The target is the nucleotide-binding protein RC1_3464 from Rhodospirillum centenum.

Target sequence: MPSFDIVSKTDLAEVQNAIDGVLRELQNRFDFKGSKSTIERKENEITLHTEDKTKLSQLQEMVKGYFVRRKLDPGALDWGREENAAGGTLRQVVTVRQGIDQDLAKKIVKAVKDSKMKVQASIQGDELRITGKKIDDLQECIRLVKGLKIEQPLQYVNFRD

Starting minibinder sequence: SEAKRRELEENIYIATEEAEALAYNFPLLLRMVESGKATREELLELMDHIIGVAEKHERTLKKVRKLIKEVVQ

Computed backbone of the complex, before any changes:
């Protein structure tokens, strides 16, 4: 039976390249000279730290800009709470979403089921598999899922007959 | 090689970032001069920083030129 997978993958090596670009901009811009601004990544978590809200907003915009420059979708970023830190500084943990979590998977499966399309959606770990009799039904399913306007980037891959 | 091609691409990114920083720092210098409130020491500090970025940029450009010779043929 024709099928395809819905996945959400972000290249962490390219994420590091984007972070390295932010670090170079902090070094090269004079208005950040002497700033307490830092950015670092451990796996899929990015930690922003700086002295005030103005600088934090600038770091956030830099992260998004360098993501786009590297052809990464900023919709993959889950912006945590802006937290007070030592010395009156600000800290924020930003998570790079990897895979489709259970809540998102259930939302997509429910939307497909409610649509009455002639496809079956099944959860396969952090991915979804869509199976149907006709390729046209699979294409309509893709249009439905895109119409949900999910912020997290999705990829439609592994088409099989 | 693929590693050399990747190195070329990364150094082009770096060169782009350095050019953008220079384009940012020069209008800042102009605004500080126009304000009439910046001290000599403040203007020279910014200018020394601009020079530092420009010197780094020249080194990056030369590296890109070298990598082009190694990768594109």
């Amino acid at each position: 039976m024709p099928s395809f997978d819905i996945v959400s993958k972000t290249d962490l090596a390219e994420v590091q390249n984007a972070i390295d670009g932010v670090l170079r901009e902090l070094q090269n811009r004079f208005d950040f000279k002497g700033s307490k601004s830092t950015i670092e990544r451990k796996e899929n978590e990015i930690t922003l730290h700086t002295e005030d809200k103005t600088k934090l907003s600038q770091l956030q915009e830099m992260v998004k800009g360098y993501f786009v420059r590297r052809k990464l979708d900023p919709g993959a970023l889950d912006w945590g709470r802006e937290e007070n830190a030592a010395g009156g500084t600000l800290r924020q943990v930003v998570t790079v979403r990897q895979g489709i979590d259970q809540d998102l998977a259930k939302k997509i499966v429910k939307a497909v089921k409610d649509s009455k399309m002639k496809v079956q959606a099944s959860i396969q770990g952090d991915e979804l598999r869509i199976t149907g009799k006709k390729i046209d039904d699979l294409q309509e399913c893709i249009r439905l899922v895109k119409g949900l306007k999910i912020e997290q980037p999705l990829q439609y891959v592994n088409f099989r007959d | 090689s693929e590693a050399k091609r990747r190195e070329l691409e990364e150094n082009i990114y770096i060169a782009t970032e350095e050019a953008e920083a220079l384009a940012y720092n020069f209008p800042l210098l102009l605004r500080m001069v126009e304000s009439g409130k910046a001290t000599r020491e403040e203007l020279l500090e910014l200018m020394d920083h601009i020079i530092g970025v420009a010197e780094k940029h020249e080194r990056t450009l030369k590296k890109v030129r070298k990598l082009i010779k190694e990768v594109v043929q």

Every structure and every effect on binding described here comes from computation rather than experiment.

After p.Tyr24Phe/p.His49Phe, the binder shows a slight predicted gain in affinity over the starting design. At position 24, in the binder's first helix, removing the hydroxyl ends the hydrogen bonds to target Arg29 and Asp31, but the ring still rests against both. In the second helix, Phe49 gives up the histidine's hydrogen bond to the backbone of target Asn28, keeps the packing against Asn28 and Phe30, and extends it to Arg29 and Lys33. Binder Glu45 also trades packing against target Lys33 for a salt bridge. Broader nonpolar contact may repay the lost hydrogen bonds, although neither swap can be credited alone. This variant becomes the baseline.

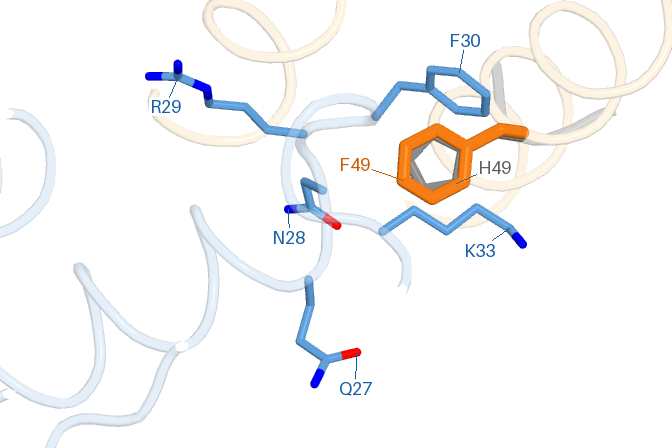
The p.His49Phe swap is shown with the old side chain in gray, the new one in orange, and target Gln27, Asn28, Arg29, Phe30 and Lys33 in blue. Here and below, any dashes link polar atoms that lie close in one sampled model; only those that persist from model to model count as bonds in the text.

The p.Glu10Arg variant is set against the baseline, and its computed binding is about the same. In the first helix, Glu10 forms a salt bridge with target Arg70 but lies near the like charge of target Glu14. Arginine loses both interactions and meets another like charge in target Arg24, while binder Leu28 slips away from target Phe30. Attraction and repulsion may roughly cancel for the glutamate, leaving little to lose. The swap is not kept.

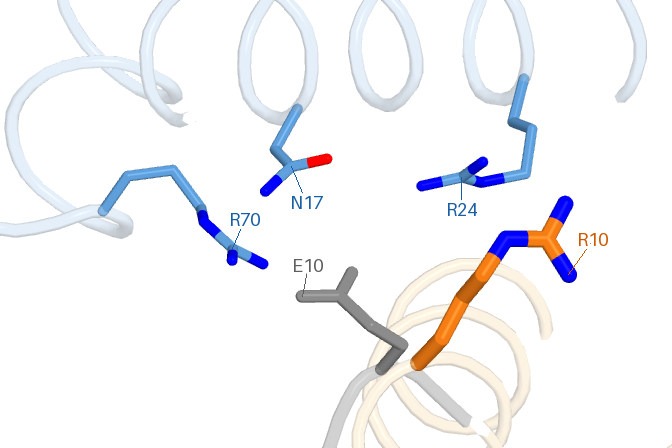
The p.Glu10Arg swap is shown with target Asn17, Arg24 and Arg70.

The p.Ile14Gln/p.Phe49Gln variant loses a great deal of predicted affinity. In the baseline, Ile14 of the first helix lies against target Arg24, and Phe49 covers target Asn28, Arg29, Phe30 and Lys33. With both replaced by polar amides, the binder cannot be placed reliably on the target, so its new contacts are unknown. Loss of hydrophobic surface at either site is a plausible cause, and the baseline stands.

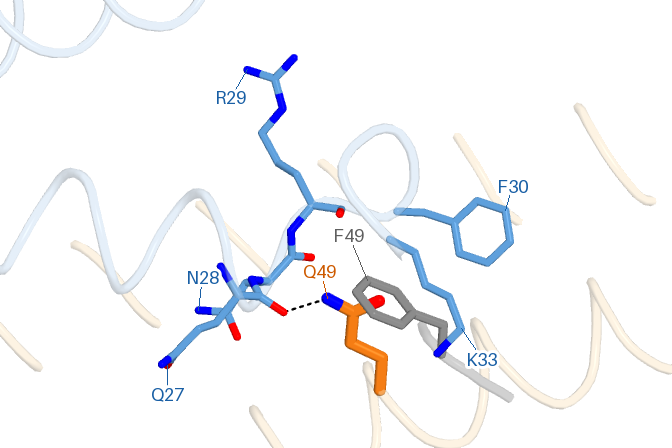
The p.Phe49Gln swap is shown with target Gln27, Asn28, Arg29, Phe30 and Lys33.

After p.Phe49Trp, the binder shows a loss in modelled affinity relative to the baseline. Tryptophan touches the same target residues as phenylalanine and restores a hydrogen bond to the backbone of Asn28, while binder Glu45 adds packing against target Lys33. These contacts do not account for the loss, though the larger ring may fit less comfortably. Phe49 stays.

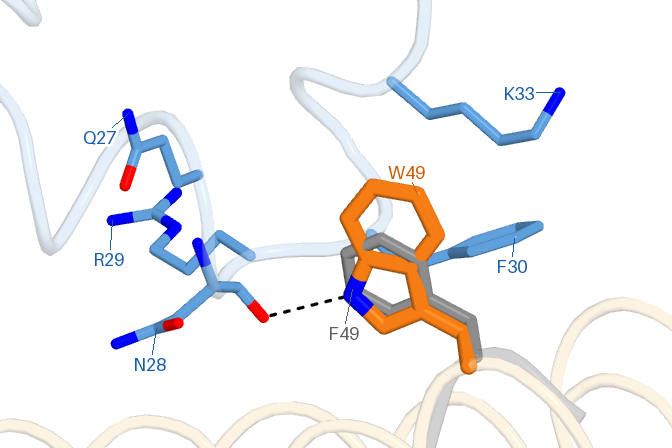
The p.Phe49Trp swap appears beside target Gln27, Asn28, Arg29, Phe30 and Lys33.

Set against the baseline, the p.Leu28Val variant is essentially indistinguishable in predicted binding. Leu28, in the first helix, leans on target Phe30, which the shorter valine only grazes. Binder Glu45 loses its contact with that ring as well. These particular contacts with Phe30 therefore seem to contribute little, and the baseline keeps its leucine.

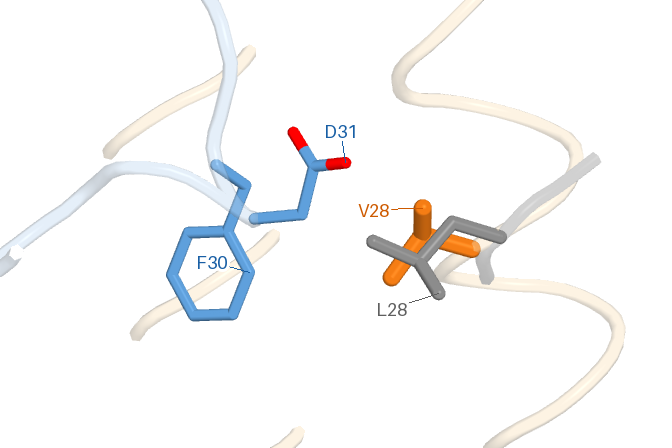
The p.Leu28Val swap is shown with target Phe30 and Asp31.

The p.Ala21Ser/p.Phe49Asp variant suffers a large loss of computed affinity. Ala21, in the first helix, ordinarily sits against target Asn28, as does the ring of binder Phe49. No dependable bound arrangement emerges for the variant. Burying a carboxylate in place of an aromatic ring would carry a high desolvation cost, but the serine may share the responsibility. Both swaps are discarded.

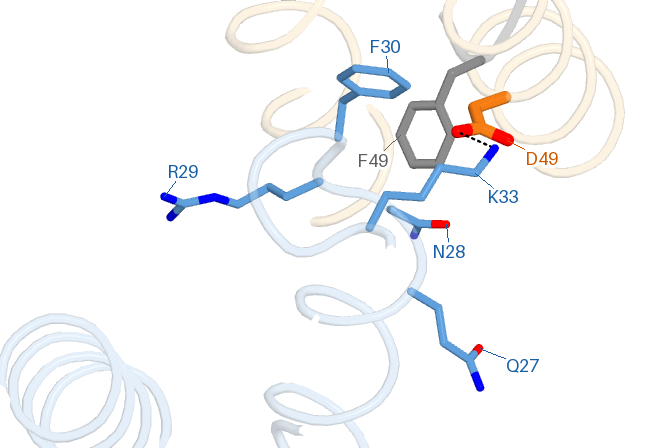
The p.Phe49Asp swap is drawn with target Gln27, Asn28, Arg29, Phe30 and Lys33.

After p.Val53Gln, the binder's predicted affinity falls far below that of the baseline. Valine and glutamine both reach from the second helix to pack against target Asn28, and the only other change is that binder Glu10 no longer lies near the like charge of target Glu14. The contacts leave the loss unexplained. One possibility is that the site suits a compact nonpolar group better than a longer, flexible amide. Val53 is retained.

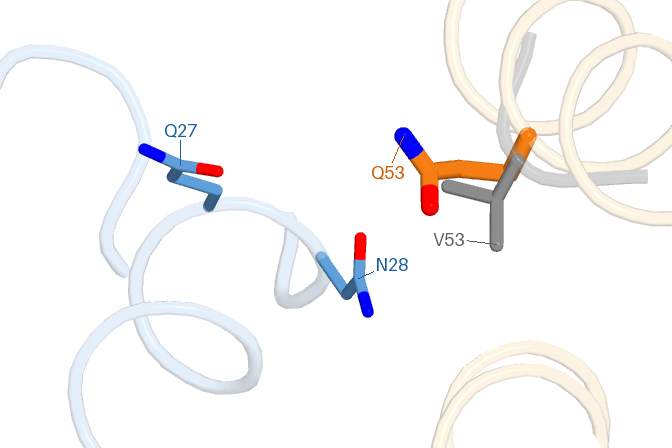
The p.Val53Gln swap is shown with target Gln27 and Asn28.

The p.Glu10Ala/p.Ala21Asn variant is compared with the baseline, and its modelled binding is inferior. Ala10 makes no lasting contact, giving up both the attraction to target Arg70 and the repulsion from Glu14. Asn21 keeps the packing against target Asn28, adds a hydrogen bond to it and reaches target Glu25, while binder Phe24 exchanges contact with target Asp31 for Glu25. Since position 10 tolerates arginine, the asparagine may be disturbing the local fit, but this variant does not isolate it. Neither swap is carried forward.

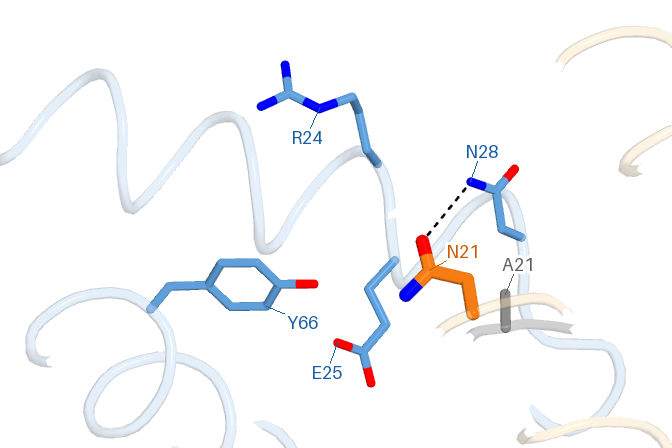
The p.Ala21Asn swap appears with target Arg24, Glu25, Asn28 and Tyr66.

The p.Thr16Ile/p.Glu42Gln/p.Lys63Ala variant gains predicted affinity. None of the three original residues touches the target consistently. Afterward, Ile16 in the first helix just brushes target Arg69, and Gln42 and Ala63 in the second still have no stable partner. Direct contacts thus explain little. A change in helix stability or charge distribution might be responsible, but no single swap can take the credit. All three enter the baseline.

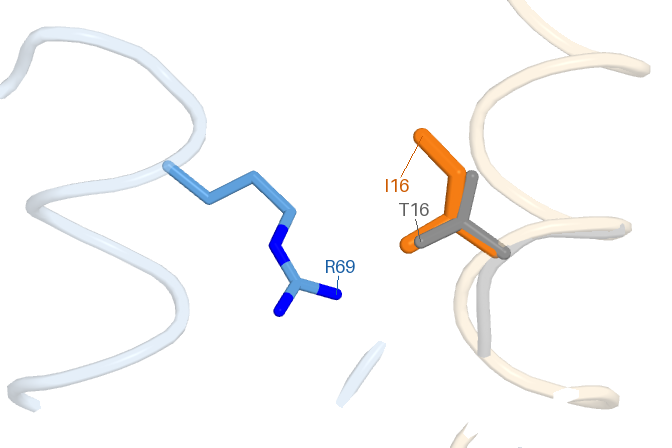
The p.Thr16Ile swap is shown with target Arg69.

After p.Glu17Gln, the binder is expected to bind more weakly than the new baseline. Glu17, in the first helix, forms a salt bridge with target Arg24 and lies against Tyr66. Glutamine is similar in size but neutral. It hydrogen-bonds to target Arg24, Tyr66 and the backbone of Gly21 and packs against the latter two residues, while binder Tyr13 loses contact with target Arg69. The charge pair appears to be worth more than the hydrogen bonds that replace it, and Glu17 stays.

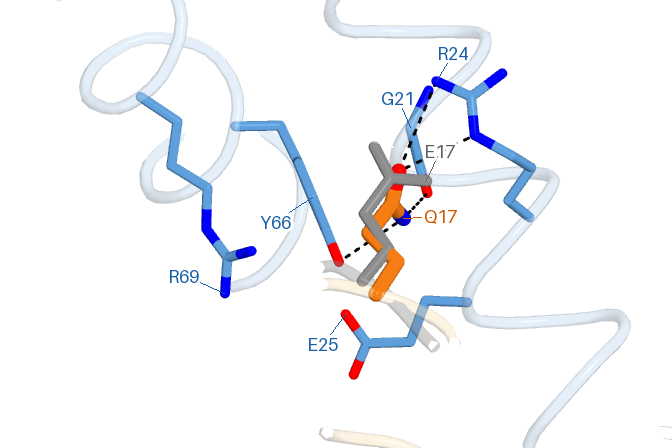
The p.Glu17Gln swap is drawn with target Gly21, Arg24, Glu25, Tyr66 and Arg69.

The p.Pro27Gly variant is set against the baseline, and its predicted binding is superior. Neither residue at this first-helix position holds a contact with the target, so the effect is presumably indirect. Proline lacks the amide hydrogen needed for helical hydrogen bonding and restricts the backbone. Glycine, although itself a poor helix former, may relieve strain near binder Phe24, Asn25 and Leu28, which all meet the target. Gly27 joins the baseline.

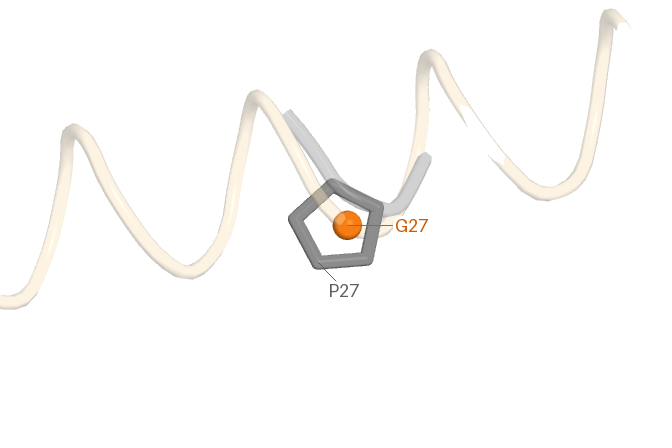
The p.Pro27Gly swap is shown with no target residue near enough to be drawn.

The p.Val53Tyr variant loses modelled affinity by a wide margin. Tyrosine preserves the packing against target Asn28 and adds a hydrogen bond to it, while binder Ile16 and Leu28 gain contact with target Arg69 and Asp31, respectively. However, binder Ile14 parts from target Arg24, binder Ala21 from target Asn28, and binder Phe49 from target Lys33. The bulky ring seems to shift the seating of both helices. Like glutamine, it is longer and more polar than valine, which remains in place.

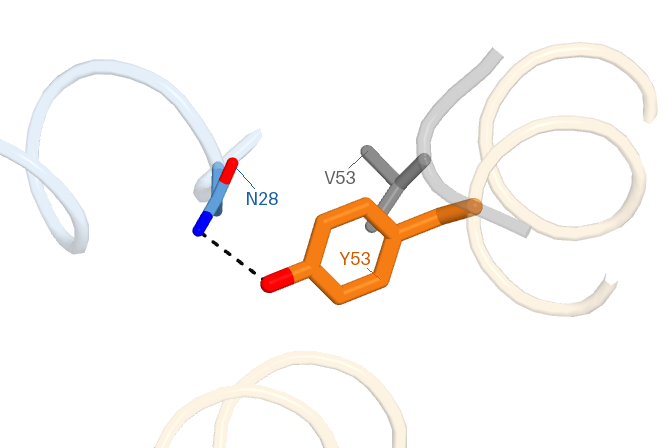
The p.Val53Tyr swap is shown with target Asn28.

After p.Ala21Thr/p.Asn25Thr, the binder shows a steep predicted loss in affinity. In the baseline, Ala21 fits against target Asn28, and Asn25, one helical turn along, hydrogen-bonds to the target backbone at Asn28 and Phe30. The variant's position on the target is too uncertain for contacts to be assigned. Threonine branches close to the main chain, so it could crowd position 21 or fall short of the backbone partners of position 25. The baseline is unchanged.

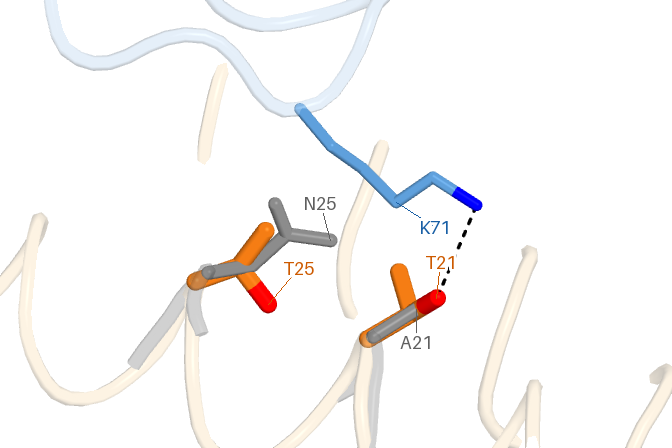
The p.Ala21Thr/p.Asn25Thr swaps are shown with target Lys71, the old binder being superimposed on the new pose.

Measured against the baseline only in computation, the p.Gly27Pro/p.Glu45Asp variant has inferior predicted binding. Pro27, like the glycine, has no regular target partner. In the second helix, the shorter Asp45 preserves both the packing against target Phe30 and the salt bridge with Lys33. Because removing the proline is beneficial on its own, its return probably explains at least part of the loss, and the effect of the aspartate is unresolved. Neither swap is kept.

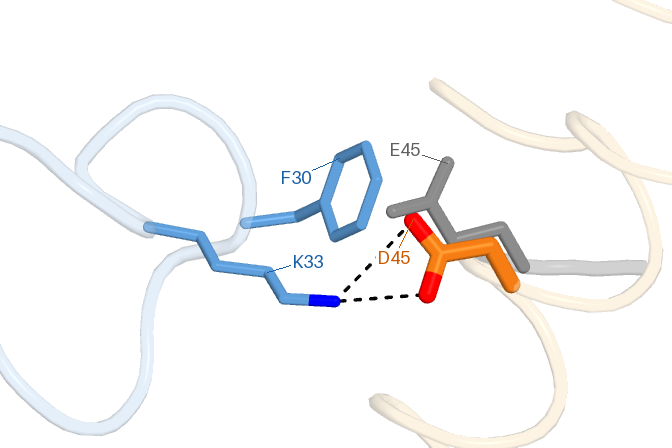
The p.Glu45Asp swap appears beside target Phe30 and Lys33.

The p.Glu10Asn/p.Glu20Gln/p.Leu46Tyr variant loses much of its computed affinity. The first helix gives up its salt bridges to target Arg70, which Asn10 scarcely reaches, and Arg69, to which Gln20 offers a hydrogen bond instead. In the second helix, Tyr46 rests on target Phe30 as the leucine does. Binder Asn25 and Leu28 gain packing against target Phe30 and Asp31, respectively, while binder Tyr13 loses target Arg69 and binder Glu45 loses target Phe30. Weaker charge pairing and crowding around Phe30 are both plausible causes, and the variant is set aside.

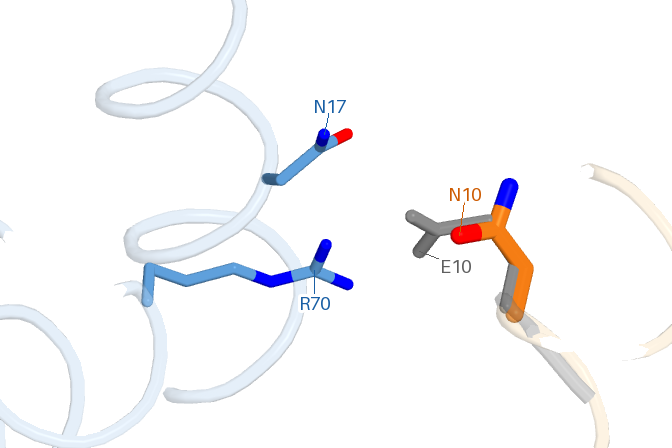
The p.Glu10Asn swap is shown with target Asn17 and Arg70.

After p.Ala21His/p.Glu45Tyr, the binder shows a slight loss in predicted affinity. Where alanine touches only target Asn28, His21 also packs against Arg24 and Glu25 and hydrogen-bonds to Asn28 and Tyr66. Tyr45 lies against target Phe30 and Lys33 but cannot form the salt bridge. Binder Leu28 gains contact with target Asp31, and binder Tyr13 loses target Arg69. The histidine's contacts may partly offset the lost charge pair, and the mild outcome suggests that position 21 can accommodate some larger side chains. The swaps are not adopted.

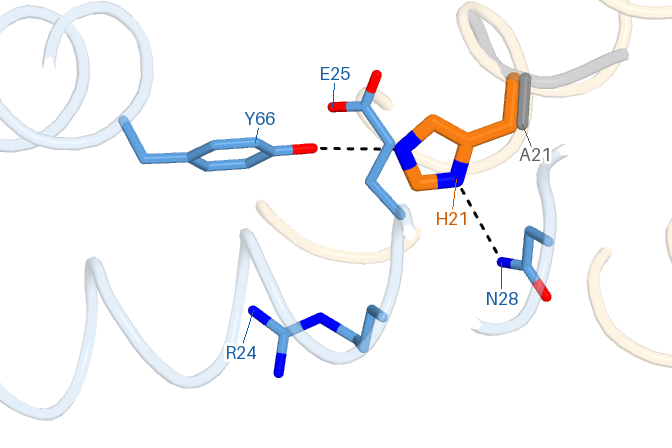
The p.Ala21His swap is drawn with target Arg24, Glu25, Asn28 and Tyr66.

The best design overall carries p.Thr16Ile/p.Tyr24Phe/p.Pro27Gly/p.Glu42Gln/p.His49Phe/p.Lys63Ala. Its predicted binding is far better than that of the starting design, and its interface is modelled with confidence.

Final binder sequence: SEAKRRELEENIYIAIEEAEALAFNFGLLLRMVESGKATREQLLELMDFIIGVAEKHERTLKAVRKLIKEVVQ

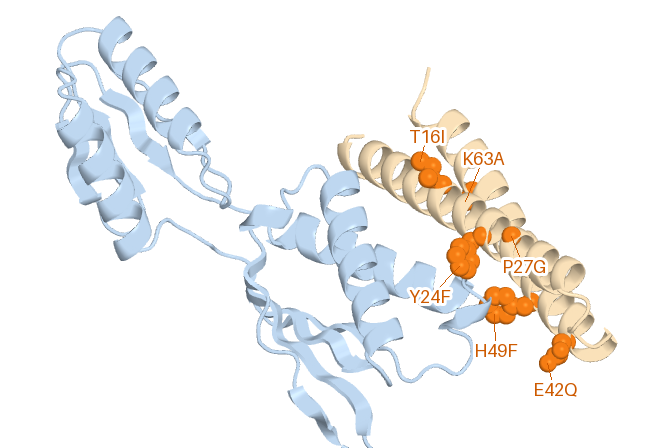
The whole final complex is shown with the target in pale blue, the binder in pale orange and the side chains that differ from the start as orange spheres.

The predictions favor a binder that fits nonpolar side chains closely around the target stretch from Asn28 to Lys33. The clearest preferences are for compact valine at binder position 53, over glutamine or tyrosine, and for phenylalanine at 49, over tryptophan. Variants that include glutamine or aspartate at 49 fare much worse. Binder Ala21, Phe24 and Leu46 add to this surface, although none is tested alone, while Asn25 hydrogen-bonds to the target backbone and the untested Lys56 to target Asn28.

Around this patch, the predictions favor acidic binder residues opposite the target's basic ones. The evidence is direct for Glu17 with target Arg24, and only suggestive for Glu20 with target Arg69 and Glu45 with target Lys33. Binder Tyr13 and Ile14 supply packing against the target's arginines, whereas positions 10 and 28 each tolerate a swap. Among binder residues with little or no target contact, glycine is preferred to proline at 27, and Ile16, Gln42 and Ala63 help as a group. The changes to avoid are longer, more polar side chains at 53, a larger ring at 49, neutralizing Glu17 and placing threonines at both 21 and 25. An added hydrogen bond is a poor guide on this surface, since at binder positions 17, 49 and 53 it accompanies weaker predicted binding.